# Designing a minibinder for Malassezia CGI121

How can a small helical protein grip a surface where greasy side chains lie among arginines and glutamines? It must cover the nonpolar atoms while leaving polar groups a partner or access to water. Here the target is CGI121, a subunit of the EKC/KEOPS complex from Malassezia, and the binder has 69 residues.

Target sequence: METVCLPDAFPRAYRCVYMAQFEGVRNGGELRDALIRASKADDDAERRRVDFAFVDARLVQSRQQLMTAIVQAIVGAMRRDPKRPDAEVGLKTPSIHSDLLWTLHSNNNIAEALRRFGVSRTTRTLILVRVAPPLDAGELVQHMTQLVDGTLQTRGLSLPSPALATQIPRKSMPSSVLWSHPST

Starting binder: SPFAGLSKEEQEDALLEFEYEIKQYDHKIMAQKAMFPGNEEEGEDQLEVYREQRQAYADLYEELKAFMQ

Structure prediction before any mutation:
């Protein structure tokens, strides 16, 4: 499992990022069904059990893409009205982890269930991402391994390398100057 | 000047927006660096994008400040 903790400038709720990769995953359908149930549940225990981004490796073209999506989801969750800097705009979805999934999916032809929940019956390689306050790493790994029927990769993430590195086009003027408040 | 069509209140609001965007890009730079510890080449392309976008907002901020003087 990889761990990255952000500086104190970041809210404690988003202070640490935990990332684990599982191979040979057998229960992707069960995980998707658990996410669907948690999205409708009044029960906080059911929500906490699956409070991860479940990311099918097919959604990830590179390590850089995944890390950039995580950064953008966290900074997006920190957005505030410039006129009211103490007021948070907040998340687009009920959780930071579903916001991350929305950031990862782009202009592609991925099935709706995979787009919304990140995992399906056909998932074989699965990445779990947890954005949280500092957690006990041993307890978190135990939680993930009880949840996912697959083999945890001990070296952290082993992501595919895309054919070409993608560079975002440079602009002389930021695109957000052309819009008053881009929503994301 | 692109700012000449703005009211004084709109100019002040734009300064606040530019300053806030600079801070958002500072957060993105800090988080991106944290996500690539000891492997800066892999993340450097994205860092360059954030730095350029930050600089564009910084330039707009200083240009608008100078216009308002």
């Amino acid at each position: 499992m990889e761990t990255v903790c952000l500086p104190d400038a970041f809210p404690r709720a988003y202070r640490c990022v935990y990332m684990a990769q599982f191979e040979g995953v057998r229960n992707g359908g069960e995980l998707r069904d658990a996410l669907i149930r948690a999205s409708k549940a009044d029960d906080d225990a059911e929500r906490r059990r699956v409070d991860f981004a479940f990311v099918d490796a097919r959604l990830v073209q590179s390590r850089q893409q995944l890390m950039t999506a995580i950064v953008q989801a966290i900074v997006g969750a920190m957005r505030r009205d410039p006129k009211r800097p103490d007021a948070e705009v907040g998340l687009k979805t009920p959780s930071i982890h579903s916001d991350l999934l929305w950031t990862l999916h782009s202009n592609n032809n991925i099935a709706e269930a995979l787009r919304r929940f990140g995992v399906s019956r056909t998932t074989r390689t699965l990445i779990l991402v947890r954005v949280a306050p500092p957690l006990d790493a041993g307890e978190l790994v135990q939680h993930m391994t009880q949840l996912v029927d697959g083999t945890l990769q001990t070296r952290g993430l082993s992501l595919p390398s895309p054919a070409l590195a993608t560079q975002i086009p440079r602009k002389s003027m930021p695109s957000s100057v052309l819009w008053s408040h881009p929503s994301t | 000047s692109p700012f000449a069509g703005l009211s004084k209140e709109e100019q002040e609001d734009a300064l606040l927006e530019f300053e806030y965007e600079i801070k958002q890009y500072d957060h993105k730079i800090m988080a991106q660096k944290a996500m690539f510890p000891g492997n800066e080449e892999e993340g450097e392309d994205q860092l360059e994008v954030y730095r350029e976008q930050r600089q564009a907002y910084a330039d707009l901020y200083e240009e608008l400040k100078a216009f308002m003087q």

Every structure and binding outcome below is computed, not measured. Mutations are always in the binder, and each variant is built on, and compared with, the best design so far.

## 1. K28V/M35E

In the binder's first helix, Lys28 rests on target Val71 and Val75, and Met35 on target Val4, Met19, Met67 and Ile70. Does this variant at least match the starting design?

Result: No, it is predicted to fall far short. No reliable pose emerges. Burying a charge in Met35's greasy site is a plausible cause, though K28V may contribute.

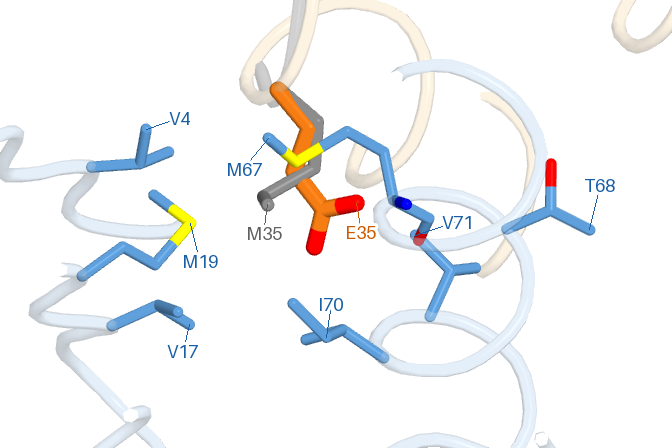
M35E overlaid on the earlier pose beside target Val4, Met19, Met67 and Ile70, with the old side chain gray, the new one orange and target residues blue. Each close-up shows one of several predicted models, with close polar atoms joined by dashes; the text follows the consensus of the predictions, so the two can differ.

## 2. E17Q/E42G

Glu17 in the first helix grazes target Pro82, while Glu42 in the second lies against target Arg63. Is this pair harmful or helpful?

Result: Harmful, the prediction suggests. The binder shifts, Gln17 still grazes Pro82, and Gly42 only brushes target Gln64 and Pro162. Lost negative charge or glycine's poor helix propensity could be responsible.

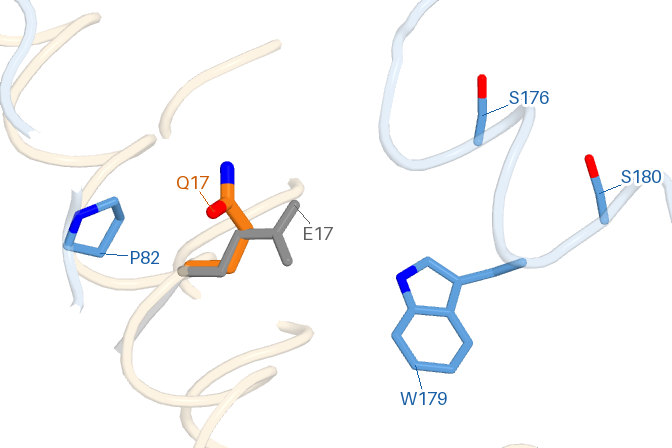
E17Q with target Pro82, Ser176, Trp179 and Ser180.

## 3. E52F

Glu52, in the second helix, has no consistent target contact. Does E52F compromise binding?

Result: Yes, predicted binding suffers. The pose becomes uncertain, so contacts cannot explain the loss.

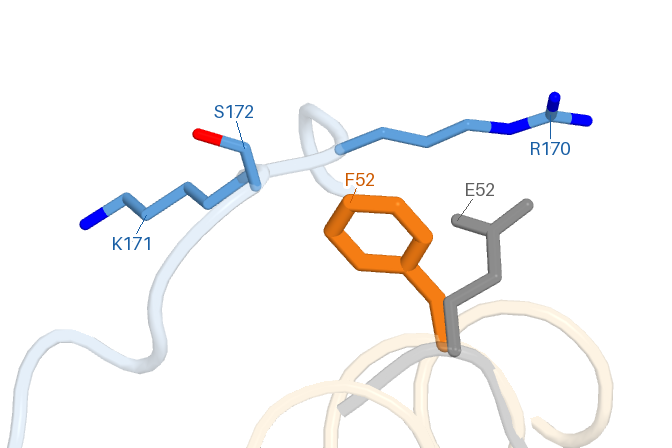
E52F overlaid on the earlier pose, with target Arg170, Lys171 and Ser172.

## 4. E42M/E52W

Glu42, against target Arg63, and Glu52, without a steady partner, both become hydrophobic. Is this an improvement or a regression?

Result: A predicted regression. Again there is no dependable pose. Both aromatic replacements at binder position 52 share this problem, although E42M confounds this case.

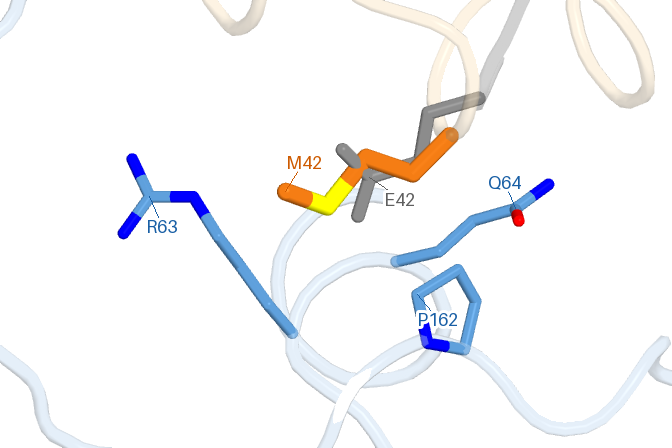
E42M with target Arg63, Gln64 and Pro162.

## 5. E42D

This mutation shortens the side chain lying against target Arg63 but keeps its charge. Is the variant at least as good as the best design so far?

Result: Yes, it roughly matches it in predicted binding, but is not adopted. In a shifted pose, Asp42 meets target Pro162 and makes a backbone hydrogen bond with target Gln64, while binder Tyr50 hydrogen-bonds to target Gln72. These may offset the lost Arg63 contact.

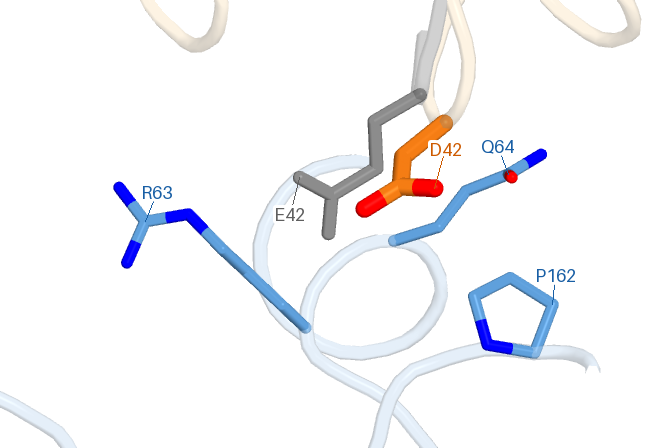
E42D with target Arg63, Gln64 and Pro162.

## 6. E21D/L60A

Glu21 in the first helix has no steady partner, and Leu60 in the second touches target Met173. Does shortening both hurt or help?

Result: Neither, apparently, in the prediction. Asp21 skims target Arg79, and Ala60 skims target Pro174. The Met173 contact seems dispensable. The starting design stays.

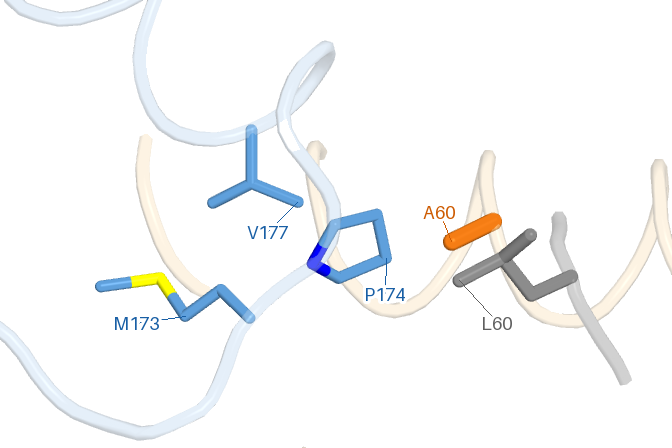
L60A with target Met173, Pro174 and Val177.

## 7. E42S/E48W

In the second helix, Glu42 contacts target Arg63 and Glu48 grazes target Arg170. Do these mutations weaken binding?

Result: Yes, binding is expected to weaken. Ser42 only brushes target Gln64, and Trp48 finds no steady partner. Removing two acids near arginines may cost electrostatic attraction.

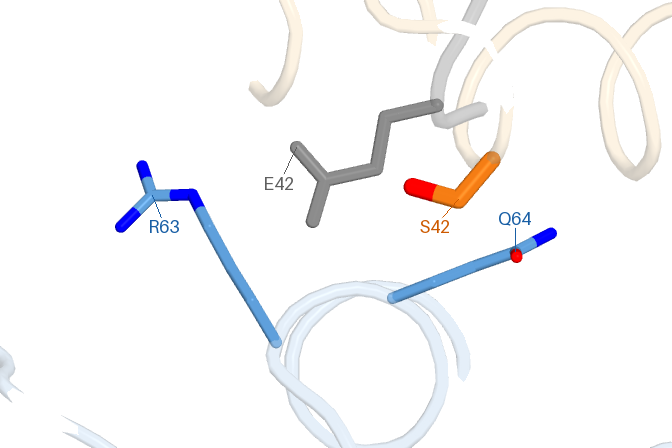
E42S with target Arg63 and Gln64.

## 8. H27Y

His27, in the first helix, sits against target Phe10, Val75 and Met78. Is H27Y a step forward or back?

Result: A predicted step forward, and it is carried on. Tyr27 keeps all three contacts and adds target Ala9, although binder Glu42 loses its packing against target Arg63. The larger, less polar ring probably covers this hydrophobic patch better.

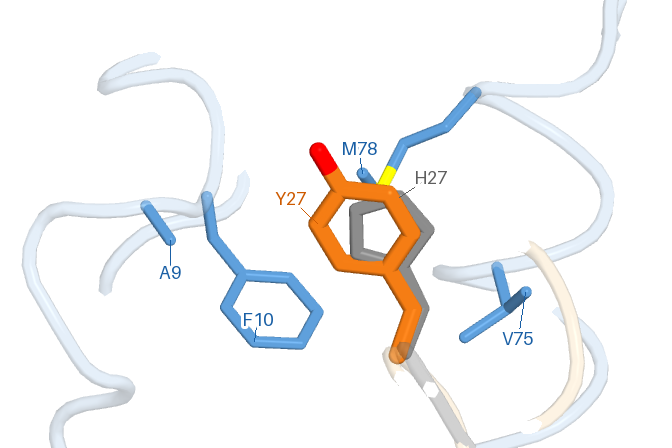
H27Y with target Ala9, Phe10, Val75 and Met78.

## 9. A14L/M35W

Ala14, in the first helix, grazes target Trp179, and Met35 occupies its greasy site. Does enlarging both at least equal the H27Y design?

Result: No, predicted binding falls short. Leu14 now rests on Trp179, and Trp35 adds target Val17 and Val71. However, binder Gln24 and Tyr27 lose contacts with target Val75, and binder Ala31 leaves target Phe10. The added bulk may unseat the helix.

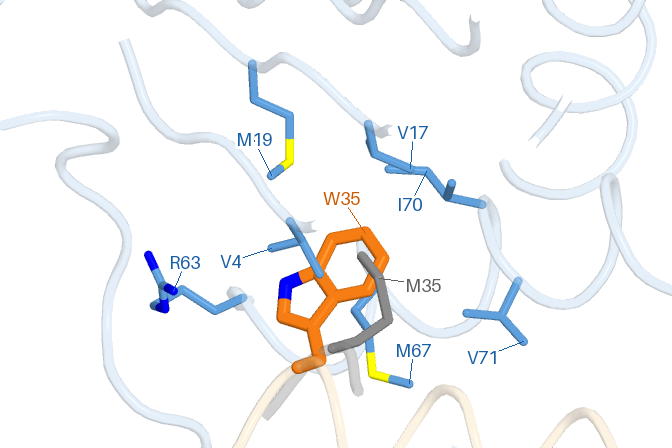
M35W with target Val4, Val17, Met19, Met67, Ile70 and Val71.

## 10. A34V/Y57M

Ala34 in the first helix skims target Val4, Cys5 and Leu6, while Tyr57 in the second skims target Val177. Are these mutations harmful or helpful?

Result: Apparently harmful, as modelled. Val34 meets target Val4 and Pro7, and Met57 meets target Pro174. Yet binder Met35 loses target Met19, and binder Glu42 loses its salt bridge to target Arg63. These losses may outweigh the gains.

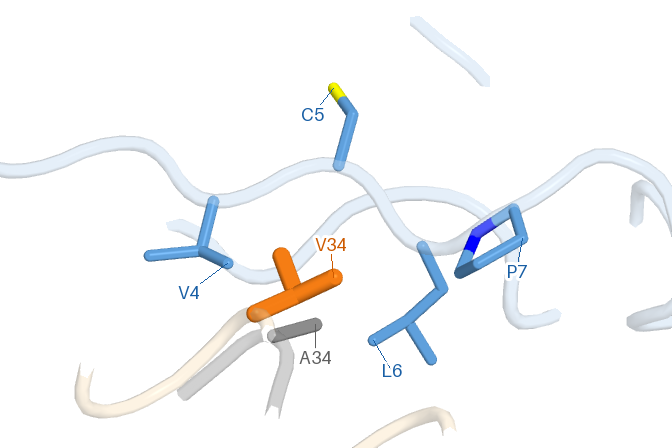
A34V with target Val4, Cys5, Leu6 and Pro7.

## 11. Y57V

Here Tyr57, only lightly touching target Val177, changes alone. Is binding compromised?

Result: Yes, according to the prediction. Val57 has no steady partner. The same Met19 contact and Arg63 salt bridge disappear, and binder Gln46 leaves target Thr68. Since both replacements accompany distant losses, Tyr57 may help position the helices.

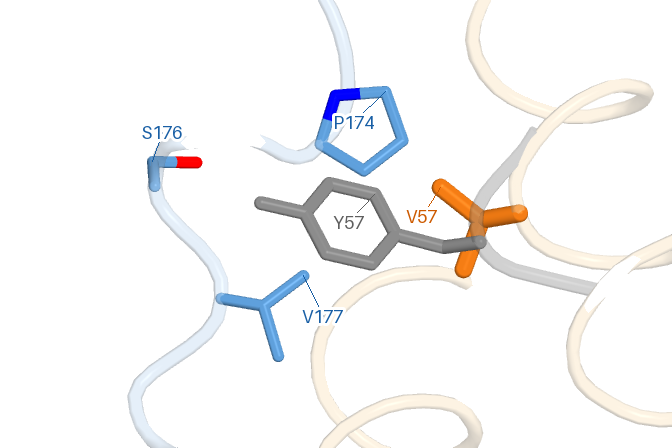
Y57V with target Pro174, Ser176 and Val177.

## 12. K28L/P37K

Lys28 lies on target Val71 and Val75, while Pro37, in the loop between the helices, has no steady partner. Is this variant an improvement or a regression?

Result: A large predicted improvement, and both mutations are kept. Leu28 contacts target Gln72, Val75 and Arg170. That arginine also gains a salt bridge with binder Glu21 and packing from binder Tyr25, and binder Met35 reaches target Val17. Removing lysine's charge plausibly lets Arg170 approach. Lys37 makes no steady contact, but its contribution cannot be separated.

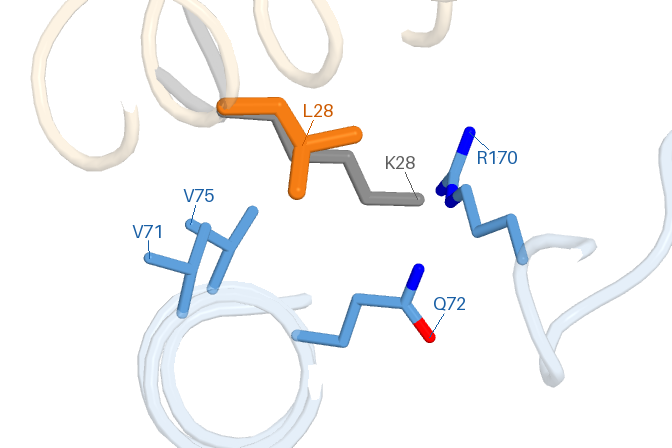
K28L with target Val71, Gln72, Val75 and Arg170.

## 13. Y20A/L28M

Tyr20, in the first helix, touches target Arg79, Arg80 and Pro82 and hydrogen-bonds to the Arg80 backbone. Leu28 touches target Gln72, Val75 and Arg170. Does the variant hold its own against the best design so far?

Result: Yes, predicted binding is about equal, and neither mutation is kept. Ala20 retains only Pro82, while Met28 preserves leucine's contacts and adds target Val71. Either both changes matter little or they cancel.

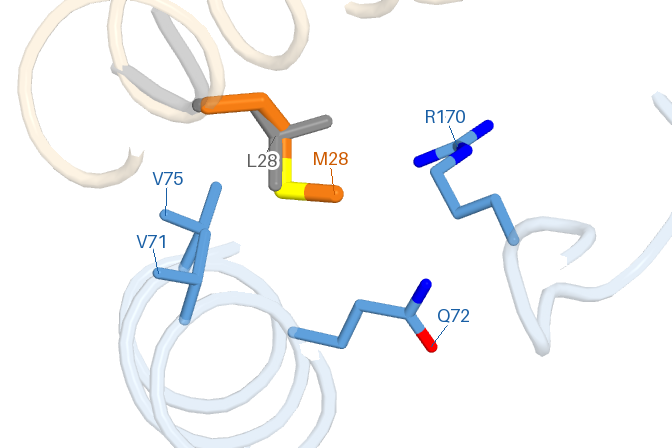
L28M with target Val71, Gln72, Val75 and Arg170.

## 14. V49F

Val49, in the second helix, rests on target Gln167. Does phenylalanine hurt or help?

Result: Neither, in the model, so valine stays. Phe49 adds target Pro169, and binder Asp45 gains a backbone hydrogen bond with Gln167. This target loop seems to accommodate bulk without rewarding it.

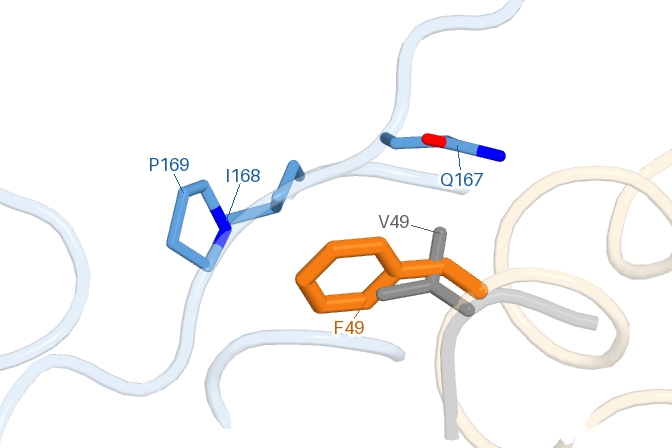
V49F with target Gln167, Ile168 and Pro169.

## 15. M35Y

Met35 now nestles among target Val4, Val17, Met19, Met67, Ile70 and Val71. Does M35Y compromise binding?

Result: Yes, computed binding is weaker. Of those partners, Tyr35 keeps only Val4, and it hydrogen-bonds to target Glu2 and Arg63. The pose shifts, and binder Tyr20 leaves target Arg80 and Pro82. A rigid ring with a polar tip probably fits this pocket less well than flexible methionine.

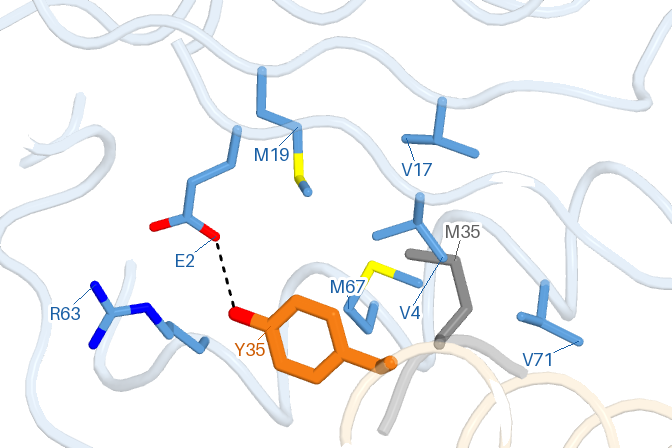
M35Y with target Glu2, Val4, Val17, Met19, Arg63, Met67 and Val71.

## What this target wants

The best design overall carries H27Y/K28L/P37K. It has a confidently modelled interface and is predicted to bind far better than the start.

Final binder: SPFAGLSKEEQEDALLEFEYEIKQYDYLIMAQKAMFKGNEEEGEDQLEVYREQRQAYADLYEELKAFMQ

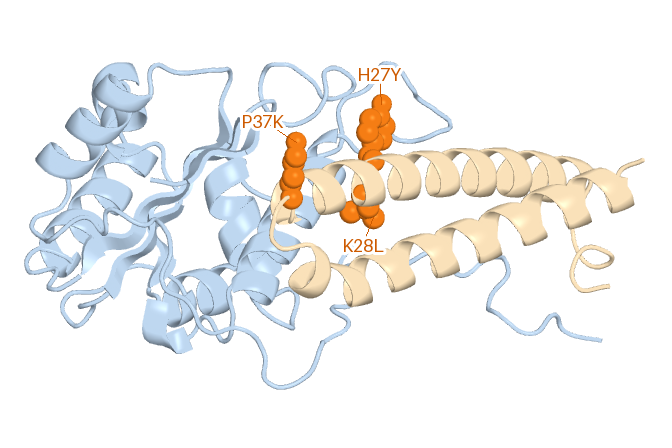
The final complex, with the target pale blue, the binder pale orange and the changed side chains as orange spheres.

The predictions favor a largely nonpolar face on the binder's first helix. They prefer tyrosine at 27 against target Phe10 and Met78, leucine or perhaps methionine at 28 beside target Val75 and Arg170, and methionine at 35 in the pocket around target Met19 and Ile70. Binder Met30, Ala31 and Phe36 complete this face but were never varied.

Around it, the modelled interface pairs acids with bases: binder Asp13 with target Lys83, binder Glu21 with target Arg79 and Arg170, and binder Glu42 with target Arg63. An acid at binder position 42 seems preferable, though every neutral replacement came with another mutation.

The predictions argue against charge or large rings at binder position 35, aromatics at 52, and replacing Tyr57. Extra contacts at one residue offer little if the rest of the binder loses its seating.